# Minibinder substitutions against a Lactococcus YxeA family protein

The target was a YxeA family protein from Lactococcus.

Target sequence: MKKVLFGILTVGLMFGGYVWYKKYNGIHYYVQIKQEGEAGESRGIKGTRYKDYTYSLTGYDKKGKSQTLELIESRKLKQGAYLDVLYNKDRGVLRWVERSKSEIPKDALKYLES

Starting minibinder: MEELNKLMTRLIELAQRFQEVKAAGGDDAPAQLATIDINLGLTAKKIEDYLKREGMHYLYEKFQEFKEFIIYELFHN

Co-folded model of the target and the binder:
Amino acid sequence: MKKVLFGILTVGLMFGGYVWYKKYNGIHYYVQIKQEGEAGESRGIKGTRYKDYTYSLTGYDKKGKSQTLELIESRKLKQGAYLDVLYNKDRGVLRWVERSKSEIPKDALKYLES
Amino acid sequence: MEELNKLMTRLIELAQRFQEVKAAGGDDAPAQLATIDINLGLTAKKIEDYLKREGMHYLYEKFQEFKEFIIYELFHN
């Protein structure tokens, strides 16, 4: 049936386009690690037990707009570290990388140092 | 439905990042893979809880099959 085939193609194209768009669509928020993570335990996708560390952070974009961010990590993050966090409203934190202080936009840095 | 789409997209992105870190290797890969696995587990649980809460039993069963496929692709040795 043409309808079934058309439905499959339409869903596939919409989902594929949606995933691709979401993968590359995010805003950079800058944080500084100033507190220890909250220790806990969680399980991976196949049941592996992990100790985890949860960080509730306020990040600032290049214009100084704030966003609450949550990072759940397998190990403690270094105190004082600056992170560049890629965040999407629909998917949450996508990834992060550590940055030096000089790499942080001035309008974000002023709030991180306040 | 929108919540399910967000969670599924998150799960797929995490699986892709798992493969990227695994392929790149390096001294920090085990810690990075553990972090991703933690978030994979949390996201999968949220999907399961959503499907159960909404009474979507057929989709719950299909999600279990999809989850097994992801586990195989990420962890088979």
């Amino acid at each position: 049936m043409k309808k079934v085939l058309f439905g499959i193609l339409t869903v596939g194209l919409m989902f594929g386009g949606y995933v691709w768009y979401k993968k590359y669509n995010g805003i950079h928020y800058y944080v500084q690690i100033k507190q220890e993570g909250e220790a806990g335990e969680s399980r991976g996708i196949k049941g592996t037990r992990y100790k985890d560390y949860t960080y509730s952070l306020t990040g600032y974009d290049k214009k100084g707009k704030s966003q609450t961010l949550e990072l759940i990590e397998s190990r403690k993050l270094k105190q004082g570290a600056y992170l560049d966090v890629l965040y999407n409203k629909d998917r949450g934190v996508l990834r992060w990388v550590e940055r030096s202080k000089s790499e942080i936009p001035k309008d974000a840095l002023k709030y991180l140092e306040s | 439905m929108e919540e399910l789409n967000k969670l599924m997209t998150r799960l797929i992105e995490l699986a892709q990042r798992f493969q990227e870190v695994k392929a790149a290797g390096g001294d920090d890969a085990p810690a990075q893979l553990a972090t991703i696995d933690i978030n994979l587990g949390l996201t999968a649980k949220k999907i399961e809880d959503y499907l159960k809460r909404e009474g979507m039993h057929y989709l719950y069963e299909k999600f279990q099959e999809f989850k097994e496929f992801i586990i195989y692709e990420l962890f088979h040795n």

All structures and binding outcomes here were predicted by a model, and none was measured in an experiment.

## Mutant 1

Asp37→Tyr in the binder's second helix and Ile71→Phe in its third were made in the starting design, which served as the template, or best design so far. By the model, the mutant was far less likely to bind.

In the template, Asp37 lay against target Gly44 and Tyr50, hydrogen bonding to Tyr50 and the backbone of target Ile45. Ile71 rested on the target loop residues Ile45 and Lys46. The mutant could not be placed reliably, so its contacts were unknown. Both aromatic rings may have crowded this loop, but their effects could not be separated.

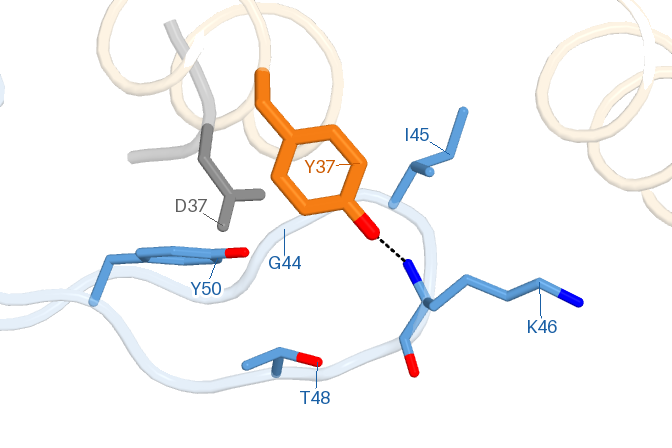
Asp37→Tyr near target Gly44, Ile45, Lys46 and Tyr50, with the old side chain gray, the new one orange and target residues blue. These views use one predicted model apiece and draw its polar contacts as dashes; the text counts only contacts that most of the models share.

## Mutant 2

The calculation disfavored the combination of Arg10→Met in the first helix and Asp28→Ser in the second.

Arg10 had hydrogen bonded to the backbone of target Val93, while Asp28 had formed a salt bridge with target Arg75. Methionine, which has no side-chain donor, only grazed target Arg91 and Val93, and the short, neutral serine scarcely reached Arg75. Either polar loss could have accounted for the decline.

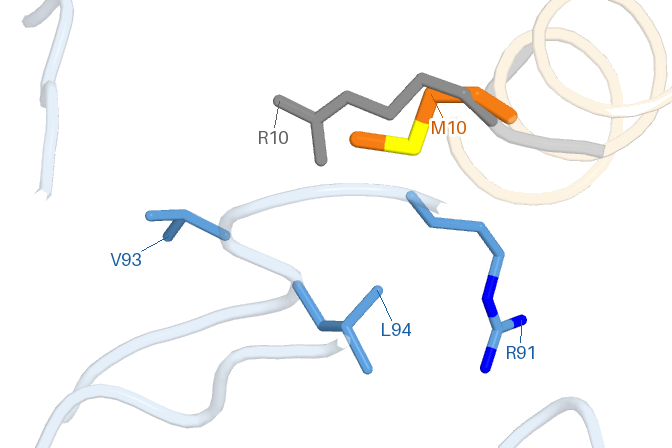
Arg10→Met beside target Arg91, Val93 and Leu94.

## Mutant 3

With Ala31→Pro and Leu42→Lys, both in the second helix, the binder was predicted to bind worse.

Pro31 kept alanine's backbone hydrogen bond to target Ser74 and its contact with target Arg75. Lys42 still lay against target Ile72, as leucine had, and added a hydrogen bond to target Ser42, which binder Ile38 now also touched. These contacts did not explain the result. Proline may have strained the helix, or a charge may have been costly beside the nonpolar Ile72.

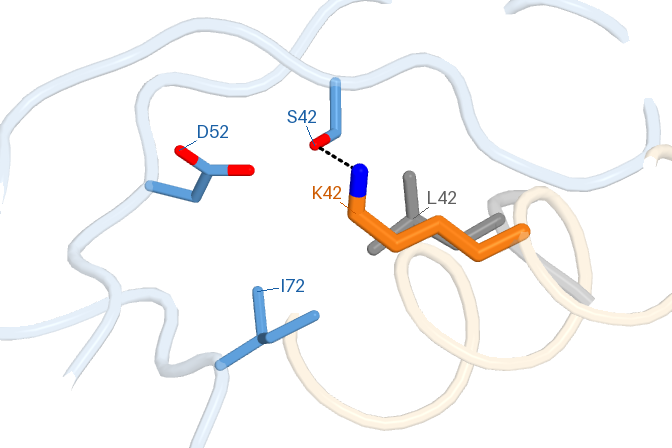
Leu42→Lys with target Ser42, Asp52 and Ile72.

## Mutant 4

Asp28→Gln and Ile71→Val together left predicted binding about the same, and the template was kept.

Gln28 replaced the salt bridge to target Arg75 with a hydrogen bond. Val71, in the third helix, still met target Ile45 and Lys46 despite being smaller. A neutral polar partner therefore seemed adequate for Arg75, and a shorter branched side chain for the loop.

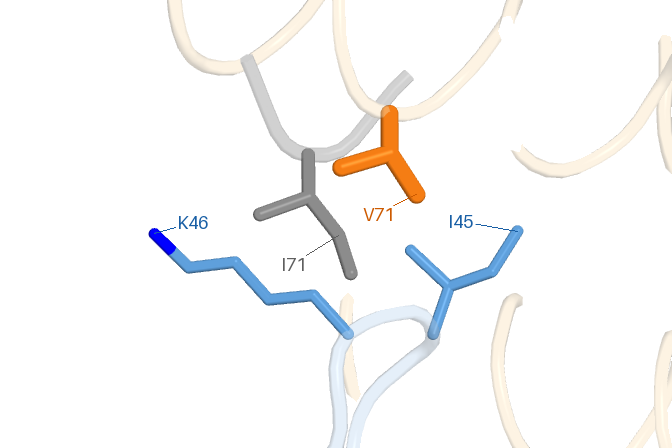
Ile71→Val next to target Ile45 and Lys46.

## Mutant 5

This mutant carried Thr35→Asp in the second helix and Ile71→Leu in the third. The predicted effect was strongly negative.

Thr35 had sat against target Glu73, hydrogen bonding to it and to both the side chain and backbone of target Ser74. Ile71 had covered target Ile45 and Lys46. The model found no dependable arrangement for the new complex. A carboxylate beside Glu73 was a likelier culprit than the conservative leucine, although this pair alone could not establish that.

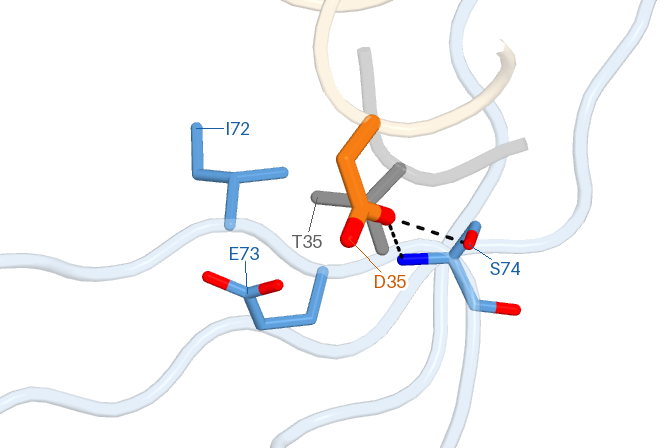
Thr35→Asp with target Ile72, Glu73 and Ser74.

## Mutant 6

His57→Phe, in the third helix, was neither favored nor disfavored by the calculation.

Neither histidine nor phenylalanine made lasting contact with the target. The more hydrophobic ring apparently had no partner to exploit, and it was not carried forward.

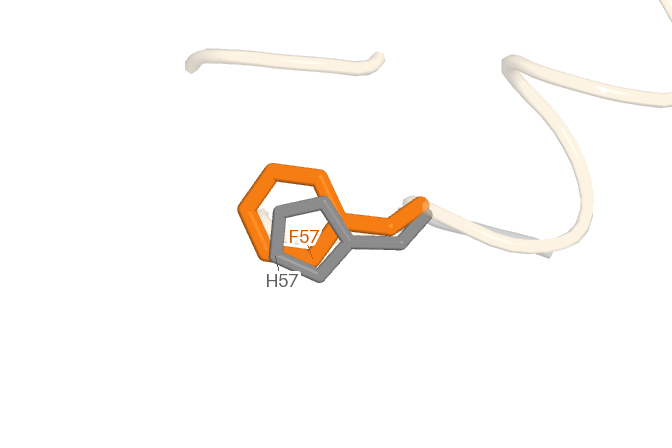
His57→Phe, with the old binder laid onto the new pose and no target residue near enough to draw.

## Mutant 7

Thr35→Asp was next made on its own, and the binder was predicted to bind far worse.

Asp35 kept the hydrogen bonds to target Ser74, but the bond to target Glu73 gave way to a close approach of like charges. Binder Ala31 lost its backbone hydrogen bond to Ser74, and binder Asn39 lost its bond to the backbone of target Ile72. New contacts from binder Glu13 to target Arg91 and binder Ile38 to target Ser42 did not compensate.

A hydroxyl can donate a hydrogen bond to glutamate, whereas an ionized aspartate repels it. That mismatch probably unsettled the neighboring bonds, and could have been enough to explain mutant 5.

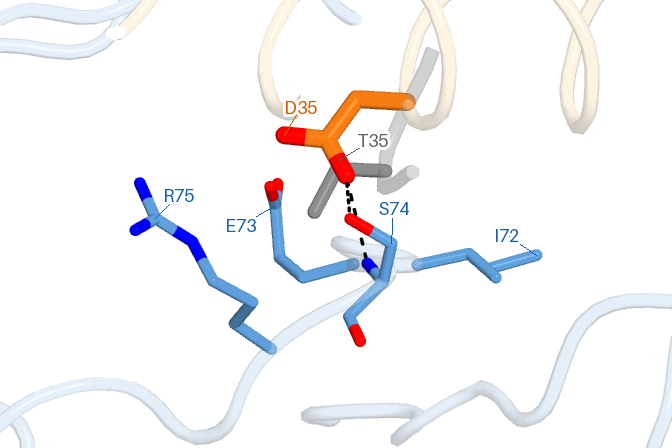
Thr35→Asp alongside target Ile72, Glu73, Ser74 and Arg75.

## Mutant 8

Ile12→Met, Asn39→Arg and Ile70→Leu, one in each helix, made the binder less likely to bind in the model.

Arg39 formed a salt bridge with target Glu73 in place of asparagine's hydrogen bond to the backbone of target Ile72. Meanwhile binder Thr35 lost its own bond to Glu73, and binder Ile38 gained contact with target Ser42. Met12 brushed target Met14, where isoleucine had no regular partner, and position 70 remained at the fringe of target Ile45. The salt bridge may have cost more in displaced hydrogen bonds than it returned, though no substitution was isolated.

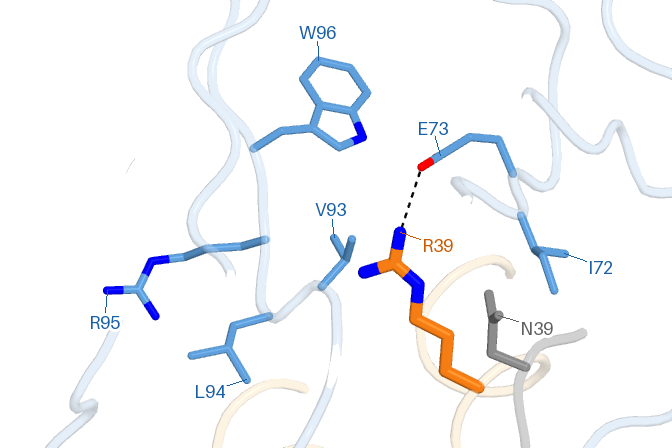
Asn39→Arg with target Ile72, Glu73 and Val93 through Trp96.

## Mutant 9

The single substitution Asp37→Leu, in the second helix, was strongly disfavored by the calculation.

No trustworthy binding geometry emerged. Leucine resembles aspartate in size and branching, but cannot accept hydrogen bonds from target Tyr50 or the backbone of target Ile45. This suggested that the site needed the polar groups of Asp37 as well as its shape, in keeping with the tyrosine result in mutant 1.

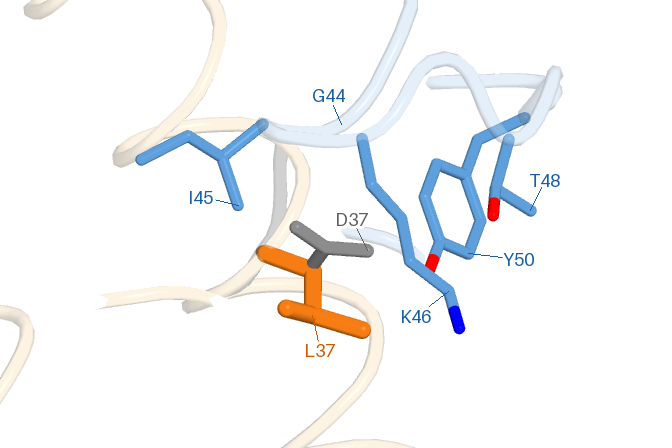
Asp37→Leu near target Gly44, Ile45 and Tyr50, with the mutant laid onto the earlier design's pose.

## Mutant 10

Thr9→Val in the first helix was paired with Ile38→Tyr in the second. The model rated this binder much less likely to bind.

Thr9 had leaned on target Arg91, and Ile38 had fitted against target Tyr50 and Ser74. The mutant's position on the target was too uncertain to read contacts from. Since valine preserves threonine's shape, crowding by the larger tyrosine was the more natural explanation, but the lost hydroxyl could also have mattered.

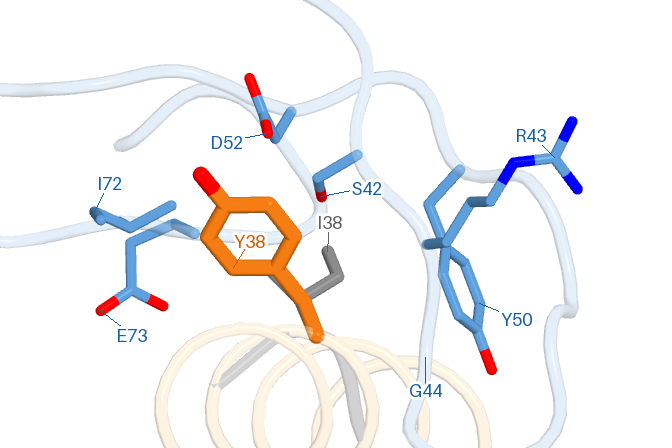
Ile38→Tyr near target Ser42, Tyr50, Asp52 and Ile72, with the mutant laid onto the earlier design's pose.

## Mutant 11

The predicted effect of Lys6→Arg and Arg10→Phe in the first helix, together with Lys67→Arg in the third, was negative.

Arg6 lay against target Trp20, Asp90 and Arg91 but lacked lysine's salt bridge to Asp90. Phe10 traded the hydrogen bond to the target Val93 backbone for contact with target Arg91 and Leu94. Arg67 stayed on target Ile45 and added a bond to its backbone.

Elsewhere, binder Ile38 gained target Ser42, while binder Thr9 lost target Arg91 and binder Asn39 and Leu42 both lost target Ile72. As in mutant 2, removing Arg10 accompanied a decline, hinting that its hydrogen bonding mattered.

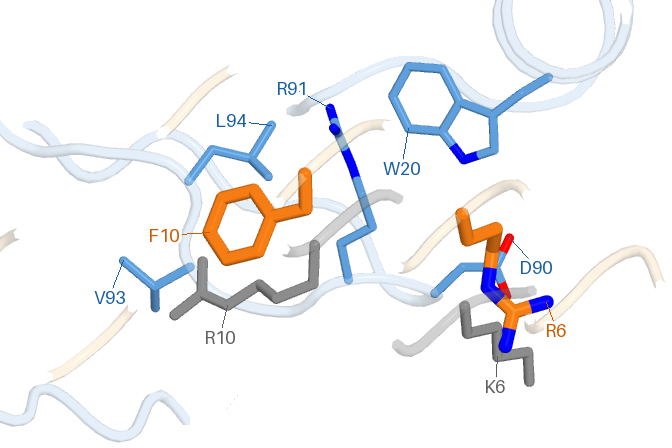
Lys6→Arg and Arg10→Phe with target Trp20, Asp90, Arg91, Val93 and Leu94.

## Mutant 12

Glu2→His and Lys6→Asn in the first helix were combined with Phe66→Val in the third. This mutant was predicted to bind better and became the template.

Positions 2 and 66 had no consistent target contact before or after. Asn6 gave up the salt bridge to target Asp90 and only skimmed Asp90 and Arg91. The gains appeared at unchanged binder residues: Thr9 met target Tyr18, Ile12 met target Val19, and Arg10 hydrogen bonded to the backbone of target Leu94. The first helix may have settled closer to the target's helical segment, but no single substitution could be credited.

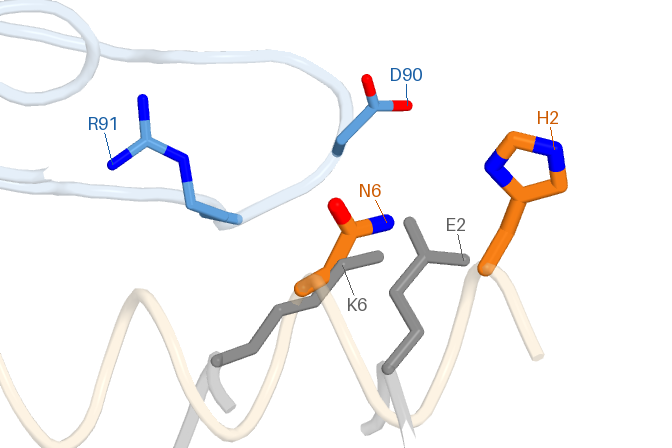
Lys6→Asn and Glu2→His, shown with target Asp90 and Arg91.

## Mutant 13

Introducing Glu20→Met in the first helix and Asp28→Ser in the second made binding less likely, by the model.

The template's Glu20 had formed a salt bridge with target Lys23, and Asp28 with target Arg75. Neither replacement held a target contact. Binder Arg17 gained contact with target Arg95 and a bond to the target Leu94 backbone, but binder Thr9, Glu13 and Phe69 slipped away from target Tyr18, Val19 and Leu5, respectively. Leaving basic target residues without their acidic partners was a plausible cause.

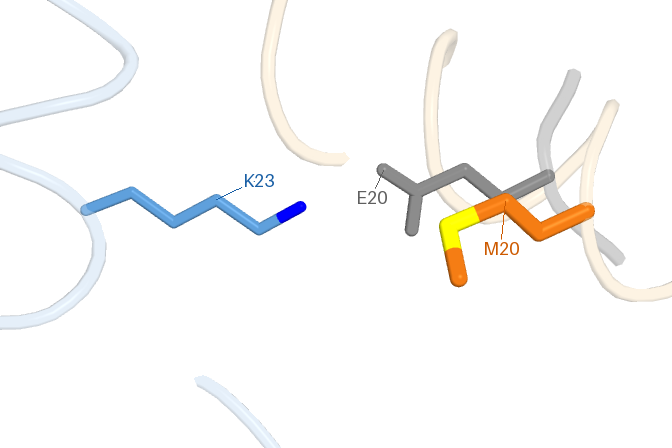
Glu20→Met beside target Lys23.

## Mutant 14

The calculation favored Arg17→Tyr, made alone in the first helix, and it was carried into the template.

Arg17 had placed a positive charge close to target Arg95. Tyr17 instead lay against that arginine, a common pairing for an aromatic ring. Relief of the repulsion and the new contact probably both helped, outweighing the loss of contact between binder Phe69 and target Leu5.

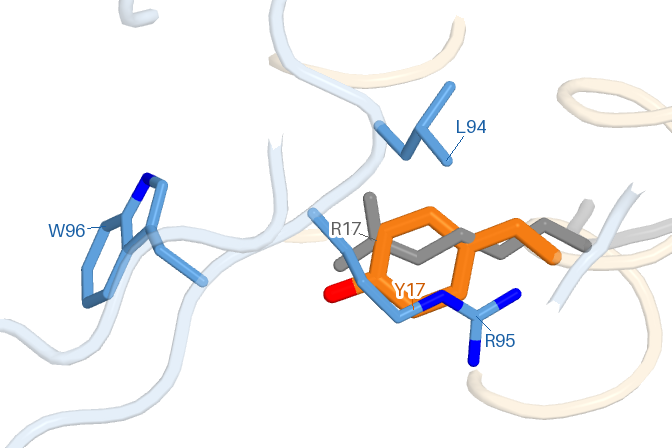
Arg17→Tyr with target Leu94, Arg95 and Trp96.

## Mutant 15

A mutant bearing Asn6→Lys and Glu13→Trp in the first helix and Ile38→Glu in the second was predicted to bind much worse.

The binder shifted on the target. Lys6 only grazed target Lys89 and Asp90, without recovering its old salt bridge. Glu13 had touched target Val19 and paired with target Arg91, whereas Trp13 lay against target Tyr21, Arg91 and Leu94. Binder Arg10 moved its hydrogen bond from the target Leu94 backbone to that of Arg91, and binder Ile12 lost Val19.

Glu38 retained isoleucine's contacts with target Tyr50 and Ser74 but brought a negative charge near target Asp52. That repulsion was a reasonable suspect, although the bulky tryptophan could have contributed.

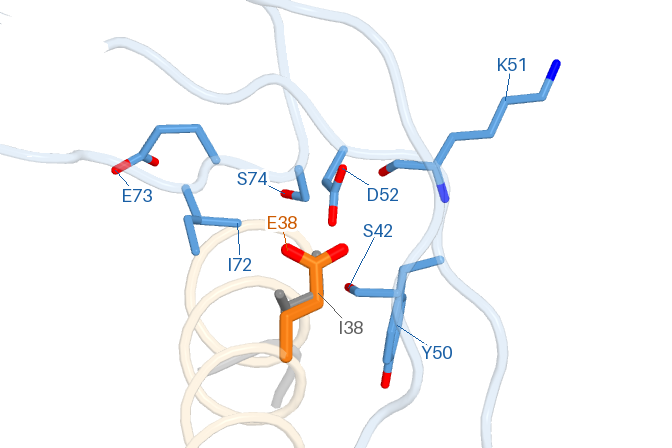
Ile38→Glu among target Ser42, Tyr50, Asp52, Ile72 and Ser74.

## Mutant 16

For Glu13→Tyr in the first helix with Thr35→Ser in the second, the predicted effect was positive. Both entered the template.

Tyr13 exchanged the salt bridge to target Arg91 and the contact with target Val19 for a place against target Lys23 and Leu94 and a hydrogen bond to target Arg95. Binder Arg10 switched from the Leu94 backbone to that of Arg91 and also lay along Arg91, while binder Ile12 lost Val19.

Ser35 preserved threonine's contacts with target Glu73 and Ser74, suggesting that the hydroxyl mattered more than the methyl group. The new contacts pointed to tyrosine as the source of the gain, though it was not tested alone.

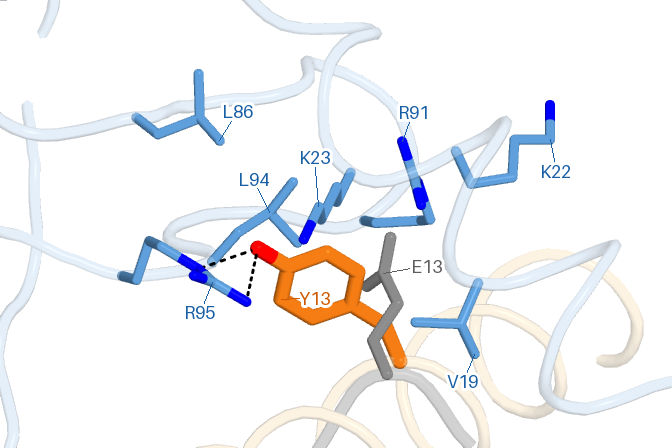
Glu13→Tyr with target Val19, Lys23, Arg91, Leu94 and Arg95.

## Mutant 17

Tyr13→Leu in the first helix, with Lys62→Ile and Ile71→Phe in the third, was disfavored by the calculation.

Leu13 kept target Leu94 but lost target Lys23 and the hydrogen bond to target Arg95. Position 62 stayed clear of the target. Phe71 touched target Lys46 but no longer Ile45, and binder Phe75 lost both. Binder Asn6 also lost the contact it had by then made with target Asp90.

Binder Glu68 gained a salt bridge to Lys46 and binder Ile70 reached Ile45, evidently without making up the difference. Either the missing tyrosine or the rearrangement around the loop could have been responsible.

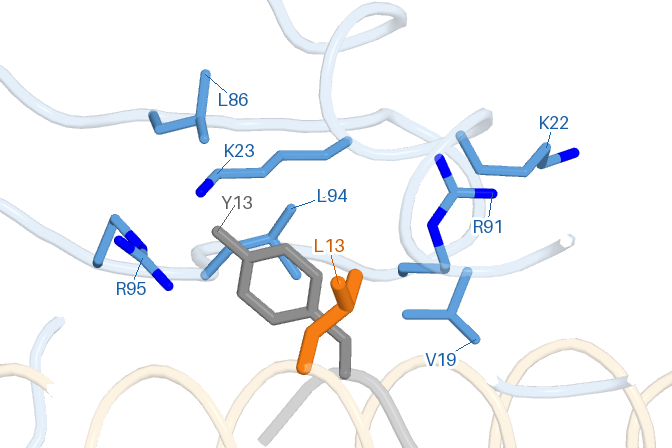
Tyr13→Leu near target Lys23, Arg91, Leu94 and Arg95.

## Mutant 18

Asn6→Arg, Tyr13→Asp and Glu20→Arg were all placed in the first helix. By the model, binding became far less likely.

Arg6 touched target Asp90, as asparagine had. Asp13 kept target Leu94 and formed a salt bridge with target Arg91, but gave up tyrosine's contacts with target Lys23 and Arg95. Glu20 had formed salt bridges with those same basic residues, and Arg20 now faced them with a like charge. This reversal probably compounded the loss of the tyrosine, though their shares were unresolved.

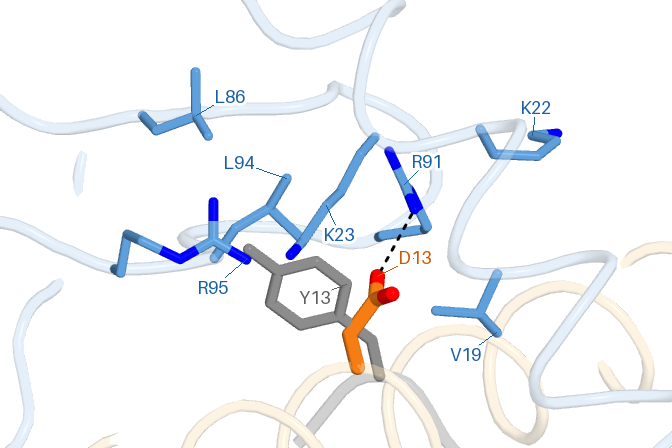
Tyr13→Asp with target Lys23, Arg91, Leu94 and Arg95.

## Mutant 19

Ile38→Val, in the second helix, had essentially no predicted effect and was not retained.

Val38 stayed against target Tyr50 but no longer reached target Ser74, and binder Ala31 lost its backbone hydrogen bond to Ser74. A compact nonpolar side chain on Tyr50 appeared to be sufficient here.

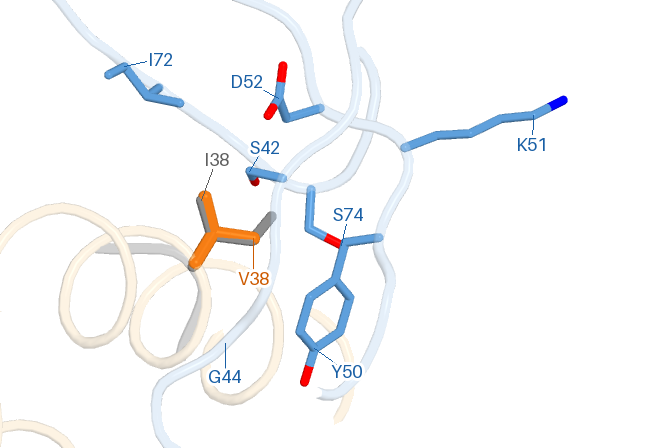
Ile38→Val near target Ser42, Tyr50, Asp52 and Ser74.

## The resulting design and what the target favored

The best design was mutant 16, which carried Glu2→His, Lys6→Asn, Glu13→Tyr, Arg17→Tyr, Thr35→Ser and Phe66→Val. It was predicted to bind far better than the starting design, and its interface was modelled with confidence.

Final sequence: MHELNNLMTRLIYLAQYFQEVKAAGGDDAPAQLASIDINLGLTAKKIEDYLKREGMHYLYEKFQEVKEFIIYELFHN

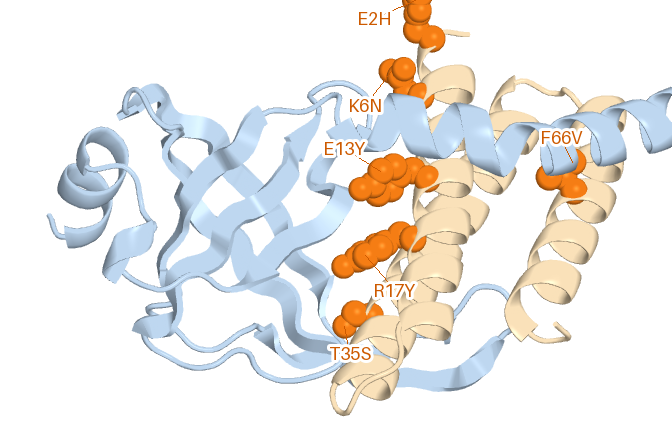
The final complex, with the target pale blue, the binder pale orange and side chains that differ from the start as orange spheres.

In the binder's second helix, the predictions favored keeping the polar core of the interface. Position 37 needed a small hydrogen bond acceptor, aspartate, for target Tyr50 and the Ile45 backbone. Position 35 needed a hydroxyl, from serine or threonine, for target Glu73 and Ser74. Isoleucine or valine suited position 38. With less direct support, the model preferred Asn39 and Leu42 at target Ile72, and aspartate or glutamine at position 28 for target Arg75.

The first helix faced a largely basic surface formed by target Lys23, Arg91 and Arg95. Here the calculation favored tyrosine at position 17 and, on evidence from combined substitutions, tyrosine at 13, glutamate at 20 and Arg10 bonded to the target backbone. The salt bridge from position 6 was dispensable.

The target's Ile45 and Lys46 loop was covered by binder Ile71 and Phe75, with Leu40, Ala44 and Lys67 also meeting Ile45. Valine appeared equally acceptable at position 71. Binder Val66 and Phe69 rested on target Ile8 in the final model.

The predictions argued most directly against a nonpolar residue at binder position 37, an acid at 35 and a positive charge at 17. Mutants with several substitutions also cautioned against an acid at 38, a positive charge at 20, and aromatic bulk at 37, 38 or 71. A new salt bridge was no guarantee of better predicted binding when it came at the expense of existing contacts.